# Substitutions in a minibinder against RuvA

The binder covered a mixed surface of RuvA, the Holliday junction branch migration subunit: a tyrosine-bearing patch near the N-terminus, and C-terminal helices where leucines sat among glutamates and lysines. All structures and binding effects here were computed, not measured.

Target sequence: MYEYIKGKITDIMADKVIIENNNIGYEVYTSNPYYFEINKEYKIYLYLNIKEDEHSLFGFKDKTEKQLFLKLISVKGVGPKTALPILATGSINGIIDAIERENILYLKKFPKIGEKVAKQIILDLKGKFKNINIEVSEEITSNEELYETLKSLGYKDKEIKMVIPKISNDLTLEEKVKEGLKLLLK

Starting binder, 68 residues in three helices: NDDDLEIAKKRLIKEVREYLKYIDDEDTRARIERIIKALNKKISRRVIRVLMRVLNSFLIEARARRAQ

Predicted complex (target, then binder):
Amino acid sequence: MYEYIKGKITDIMADKVIIENNNIGYEVYTSNPYYFEINKEYKIYLYLNIKEDEHSLFGFKDKTEKQLFLKLISVKGVGPKTALPILATGSINGIIDAIERENILYLKKFPKIGEKVAKQIILDLKGKFKNINIEVSEEITSNEELYETLKSLGYKDKEIKMVIPKISNDLTLEEKVKEGLKLLLK
Amino acid sequence: NDDDLEIAKKRLIKEVREYLKYIDDEDTRARIERIIKALNKKISRRVIRVLMRVLNSFLIEARARRAQ
């Protein structure tokens, strides 16, 4: 069982990165490969997925993301290929909130998640997050960065200032931008 | 350093454009096109990286739906 790897990112693809450690390049599937920068050093938390004819490494930026992934794949009908897109398109806090509130509609919006699987996720995982120390991930929480990003998308200052207060602070910057796009016309 | 970011940006945009035809939601396609347009402007390195992460999340979702 691998807990983590430390190394330099040597390549980035849409669904994975290559991390080099001791002259070995490890292929690591991740929810957001562009979180990483080529030629920069990282500590990536790992899950080794062992199948009869395939060994795959899945990687996470922190322990909290890995723990959520492990809980998701513990649910019947949710494997790594289903759980990784959930982490790629949702926030950790948003996913946990949806499970705790039994928000079936939110969960069904993820690929491969139908009503049966969404209900199974809720059944298995609701109430299971009380013992997880979810540290607030404050990598990018500045309203200035959100403002600058929305401005770059072509929105007017007044529109942006009206929308930012409506966006939850519990989201990653990526999620805040996606929420902003929904709230802004066009 | 900036060269690496530019190469990654161009690769990501190319991949996203290949998958645009598989995205049925017009609102999602419009949001993707807006992001691509912004990435072709002169914007800060920090904003470029944020927009690339958002754009890649759409690509991952599209790939997962096609595999269904």

## Trial 1: p.Asp4Ser/p.Arg45Ser/p.Ala64Gly

Under p.Asp4Ser/p.Arg45Ser/p.Ala64Gly, predicted affinity held steady. Ser4 settled against target Ile38, which Asp4 had only grazed, and position 45 had no consistent partner either way. Gly64 gave up the methyl group that had rested on target Pro85 and Pro111. Small gains and losses may have cancelled, and the starting design remained the baseline.

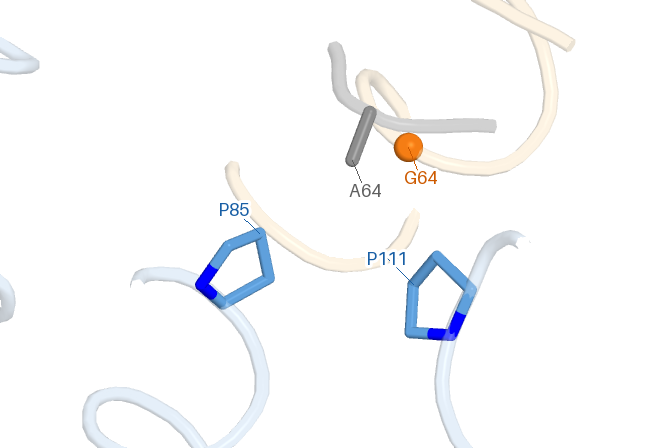
Close-up of p.Ala64Gly with target Pro85 and Pro111, showing the old side chain in gray, the new in orange and target residues in blue. The close-ups each come from a single predicted structure, whose polar contacts are dashed; the text goes by what most predictions agree on, which may be fewer bonds.

## Trial 2: p.Glu15Met/p.Arg46Lys/p.Val54Asn

Per the model, p.Glu15Met/p.Arg46Lys/p.Val54Asn probably lowered affinity sharply. No reliable binding arrangement emerged, so only the old contacts could be read. Glu15 had brushed target Ala14, Arg46 had formed a salt bridge with target Glu145, and Val54 had nestled among target Glu174, Val177 and Lys178. A polar amide in that snug spot was a plausible cause, though it was not isolated. The set was dropped.

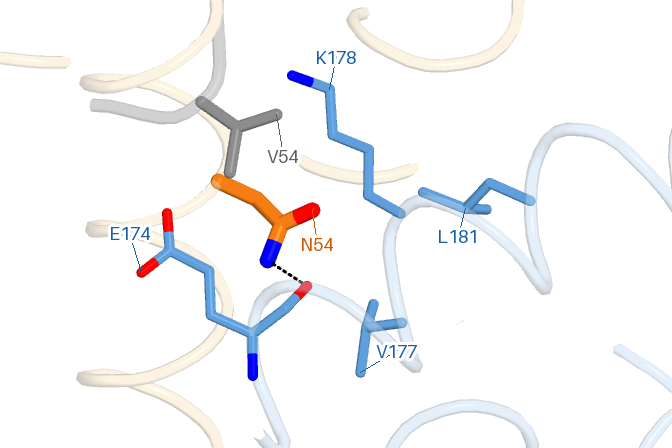
Close-up of p.Val54Asn with target Glu174, Val177, Lys178 and Leu181.

## Trial 3: p.Tyr22His/p.Asn56His/p.Arg63Lys

The p.Tyr22His/p.Asn56His/p.Arg63Lys change was predicted to be neutral for binding. His56 kept the asparagine's hydrogen bond to the target Ala14 backbone and its contact with target Tyr34, while its ring also reached Asn32 and Pro33. Positions 22 and 63 made little or no contact before or after. The baseline stood.

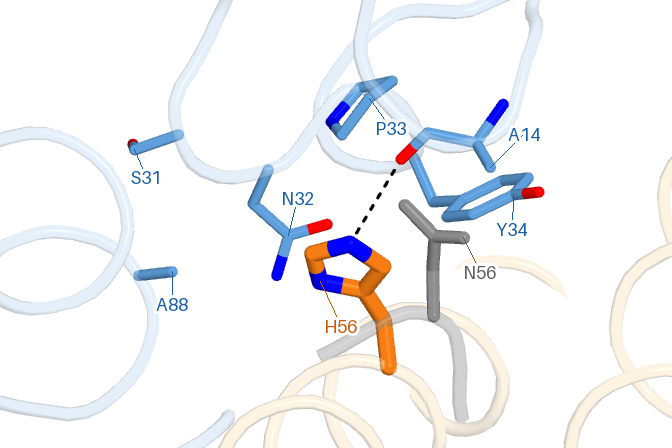
Close-up of p.Asn56His with target Ala14, Asn32, Pro33 and Tyr34.

## Trial 4: p.Ser57Gln

In the model, p.Ser57Gln left an equally good binder. Ser57 had hydrogen-bonded to target Lys178, whereas the longer glutamine bonded to the backbone of target Ala88 and leaned on Glu174. This looked like an even trade of polar partners, and it was not kept.

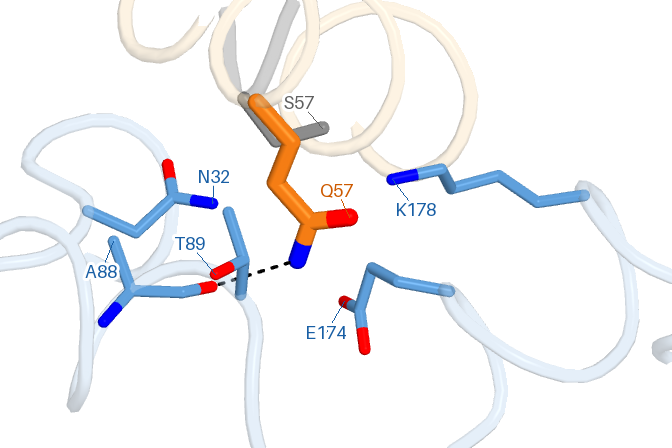
Close-up of p.Ser57Gln with target Ala88, Glu174 and Lys178.

## Trial 5: p.Arg31Glu/p.Val50Ile/p.Asn56His

Under p.Arg31Glu/p.Val50Ile/p.Asn56His, computed affinity hardly moved. Despite its reversed charge, position 31 stayed on target Leu181 and swapped Lys182 for Leu185, suggesting that its carbon stem mattered more than its tip. Ile50 met target Leu173 as valine had, and His56 added a hydrogen bond to target Asn32. None was retained.

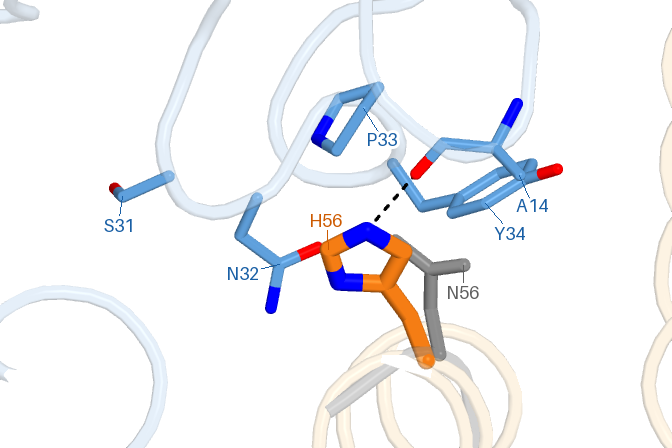
Close-up of p.Asn56His beside target Ala14, Asn32, Pro33 and Tyr34.

## Trial 6: p.Arg46Asn/p.Val54Asp/p.Ile60Val

Per the model, p.Arg46Asn/p.Val54Asp/p.Ile60Val probably cost a great deal of affinity. The complex could not be placed with confidence. Asn46 lacked the charge to pair with target Glu145, Asp54 brought a carboxylate to a site beside target Glu174 and Val177, and Val60 shortened a side chain that had covered target Pro85 and Ala88. Any of these could have contributed, and all were discarded.

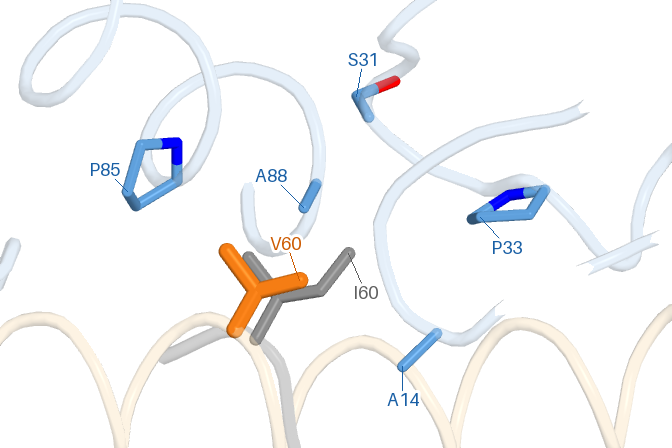
Close-up of p.Ile60Val with target Pro85 and Ala88.

## Trial 7: p.Ser57Gln/p.Arg63Leu/p.Arg65Gln

The p.Ser57Gln/p.Arg63Leu/p.Arg65Gln change came out neutral for modelled binding. Gln57 again found the target Ala88 backbone, and Leu63 stayed clear of the target. Gln65 lost the arginine's hold on target Pro111 and the Lys109 backbone, so that edge seemed dispensable, although a new salt bridge from binder Glu61 to target Lys178 may have compensated. The baseline was unchanged.

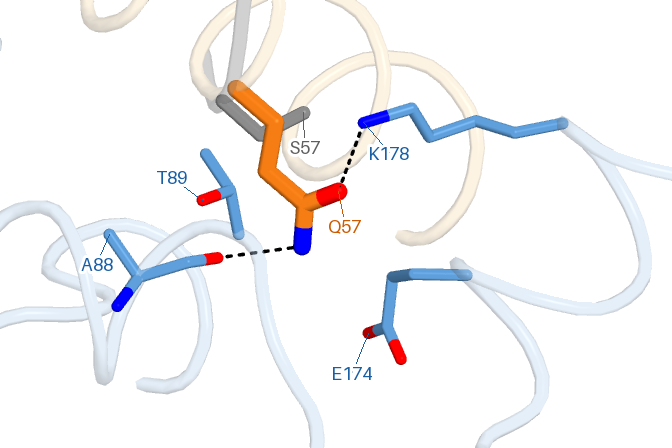
Close-up of p.Ser57Gln with target Ala88, Thr89, Glu174 and Lys178.

## Trial 8: p.Asn56His

On its own, p.Asn56His left a binder of about equal predicted strength. The hydrogen bond to target Ala14 survived, and the ring again spread from target Tyr34 onto Asn32 and Pro33. Broader contact alone evidently added little, and Asn56 stayed.

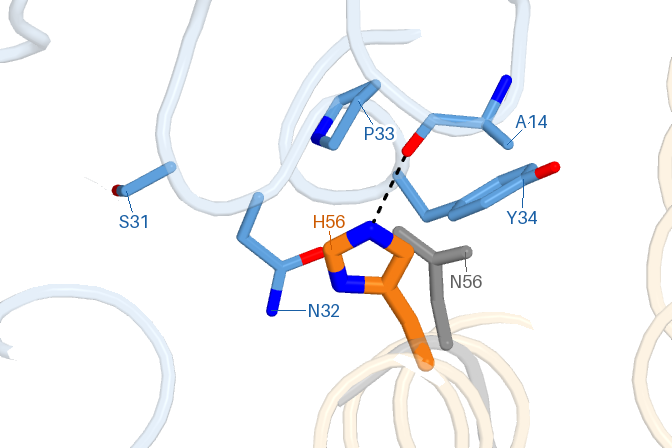
Close-up of p.Asn56His with target Ala14 and Ser31 through Tyr34.

## Trial 9: p.Arg34Glu/p.Val50Ile/p.Asn56His

Under p.Arg34Glu/p.Val50Ile/p.Asn56His, predicted affinity went up. Binder Glu34 kept a hydrogen bond to target Tyr155 but shed the arginine's other contacts there and at Leu153. Ile50 touched target Glu145 as well as Leu173, and His56 sat much as in earlier trials. Nearby, binder Arg31 gained target Leu185 and the Lys178 backbone, while binder Ile35 moved from Leu153 to Leu181.

Removing a positive charge near the target's lysine-rich last helix may have let the binder's second helix settle differently. Glu34 was never tested alone, however, so the credit belonged to the combination, which became the baseline.

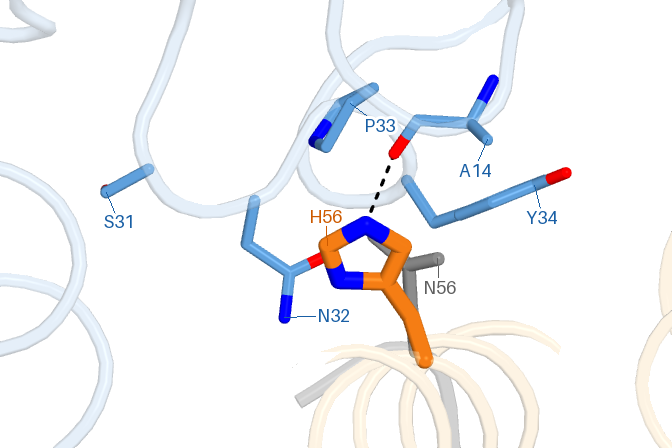
Close-up of p.Asn56His next to target Ala14, Asn32, Pro33 and Tyr34.

## Trial 10: p.Ile43Gln

Per the model, p.Ile43Gln probably did not alter affinity. This loop position went from skimming target Ser152 to hydrogen-bonding with its backbone, while binder Val47 lost touch with target Thr149. A bond at the rim competes with water and may be worth little. Ile43 stayed.

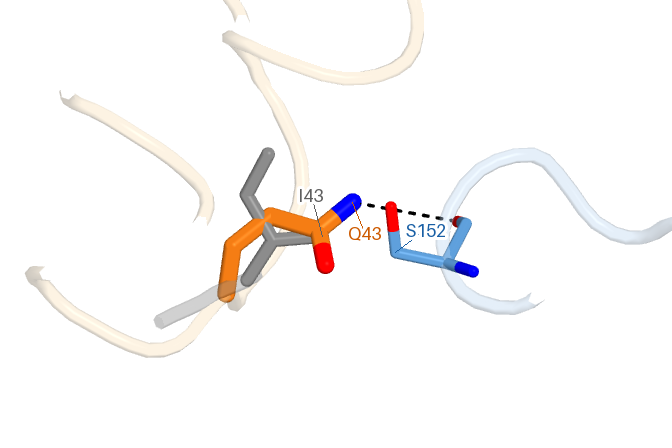
Close-up of p.Ile43Gln with target Ser152.

## Trial 11: p.Glu34Tyr

The p.Glu34Tyr change was computed to be neutral. In place of the glutamate's hydrogen bond to target Tyr155, the new ring lay against target Leu153, Tyr155 and Leu181 and bonded to the Leu153 backbone. Matching glutamate suggested that this position did not need a negative charge. Glu34 was retained.

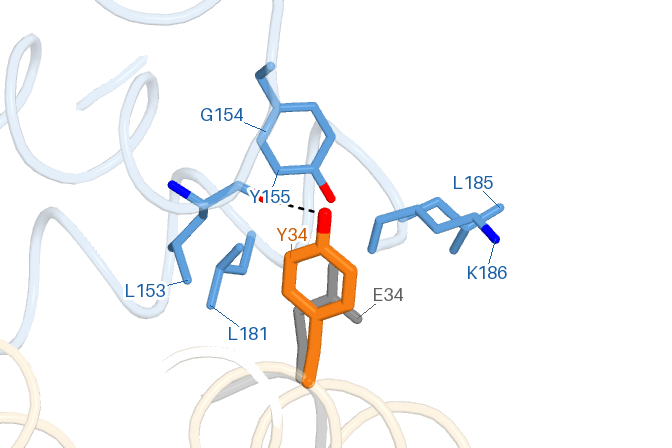
Close-up of p.Glu34Tyr with target Leu153, Tyr155 and Leu181.

## Trial 12: p.Val54Arg

By prediction, p.Val54Arg left a far weaker binder. Valine had fitted against target Glu174 and Val177, and with arginine no dependable complex was found. This substitution isolated position 54: a long, charged side chain probably could not be accommodated there, even with a glutamate nearby. It was rejected.

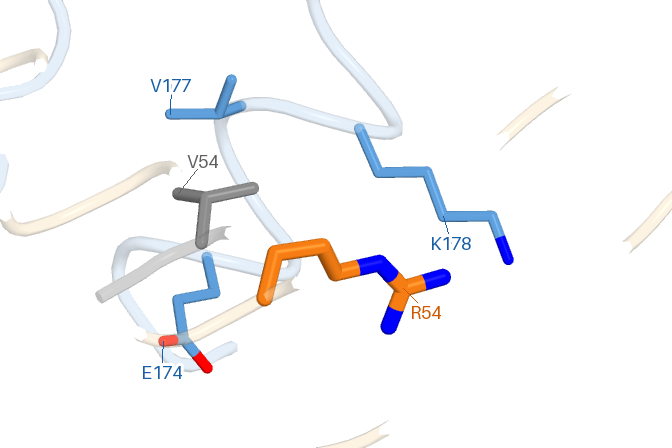
Close-up of p.Val54Arg with target Glu174, Val177 and Lys178.

## Trial 13: p.Arg11Lys/p.Arg45Asn/p.Val54Asn

Under p.Arg11Lys/p.Arg45Asn/p.Val54Asn, modelled affinity fell steeply. The binder shifted on the target, and Asn54 left target Glu174 and Val177 to touch Lys178. Lys11 kept the salt bridge to target Asp11 but lost the bond to the Ile12 backbone, and Asn45 lost the salt bridge Arg45 had made with target Glu37 in this baseline. The blame could not be divided, but the result again fitted a need for a nonpolar residue at 54. The baseline stood.

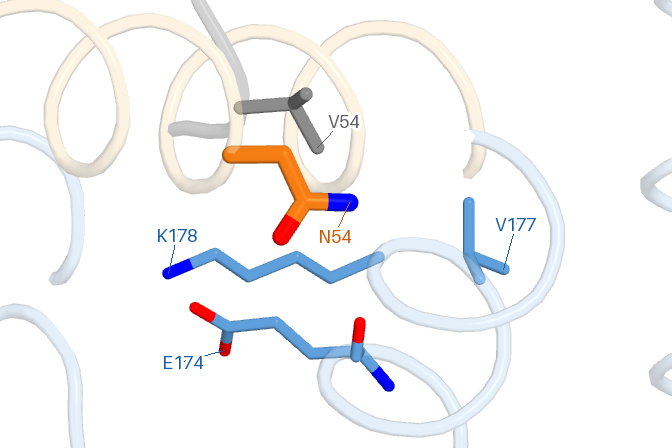
Close-up of p.Val54Asn with target Glu174, Val177 and Lys178.

## Trial 14: p.Ala8Val

Per the model, p.Ala8Val probably boosted affinity. Alanine had only just reached target Tyr34, whereas valine pressed against target Ile12, Tyr34 and Ile38. The extra methyl groups likely filled an underused hydrophobic patch, and Val8 joined the baseline.

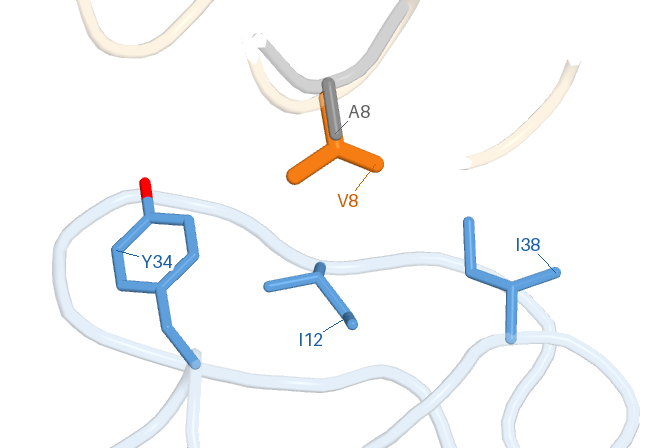
Close-up of p.Ala8Val with target Ile12, Tyr34 and Ile38.

## Trial 15: p.Arg46Lys/p.Ser57Gln/p.Arg63Lys

The p.Arg46Lys/p.Ser57Gln/p.Arg63Lys change helped predicted binding. Lys46 preserved the salt bridges to target Glu145 and Glu148 and also rested against Glu145. Gln57 exchanged hydrogen bonds with target Glu175 and Lys178 for one to the Ala88 backbone, and Lys63 remained peripheral. Binder Ala38 and Ile60 picked up target Leu153 and Thr89, respectively. Gln57 alone had been neutral on the starting design, and the contacts did not single out a cause. All three were kept.

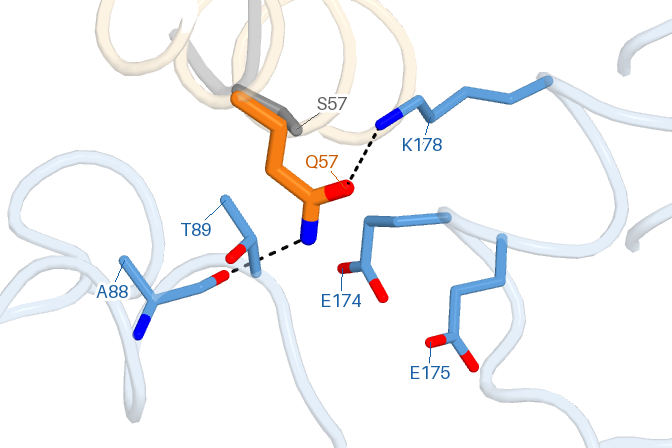
Close-up of p.Ser57Gln with target Ala88, Glu174, Glu175 and Lys178.

## What this target wants from a binder

The best design came from trial 15 and carried p.Ala8Val/p.Arg34Glu/p.Arg46Lys/p.Val50Ile/p.Asn56His/p.Ser57Gln/p.Arg63Lys. It was predicted to bind far better than the start, with a confidently modelled interface.

Final sequence: NDDDLEIVKKRLIKEVREYLKYIDDEDTRARIEEIIKALNKKISRKVIRILMRVLHQFLIEAKARRAQ

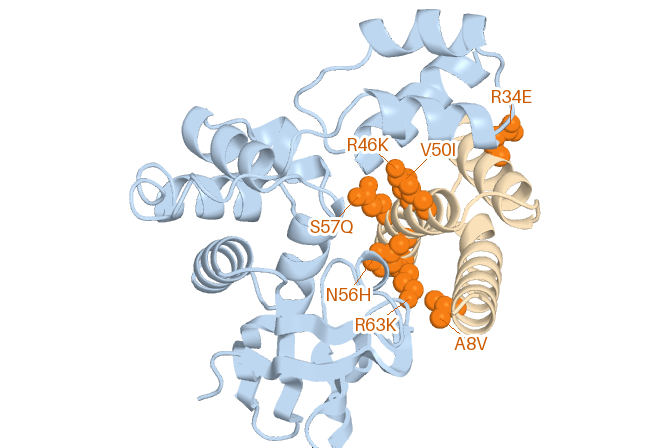
The final complex, with the target in pale blue, the binder in pale orange and side chains that differ from the start as orange spheres.

The predictions favored a nonpolar center on the binder's third helix: Val54 against target Val177 and the stems of Glu174 and Lys178, Ile50 on Leu173, and Leu51 on Thr149 and Leu153. They also favored hydrophobic cover for target Tyr34, from binder Val8, Leu12 and Met52. Of these, valine at 8 was the only substitution shown to help by itself.

Around that center, the models paired binder Arg11 with target Asp11, Arg45 and Arg49 with Glu37, Lys46 with Glu145 and Glu148, Arg53 with Glu174, and Glu61 with Lys178. Polar residues at binder 56 and 57 reached the target backbone at Ala14 and Ala88, and glutamate or tyrosine served equally at binder 34.

The predictions gave little reason to chase extra rim contacts for their own sake. Above all, they argued against polar or charged residues at binder position 54, where every design carrying asparagine, aspartate or arginine fared far worse.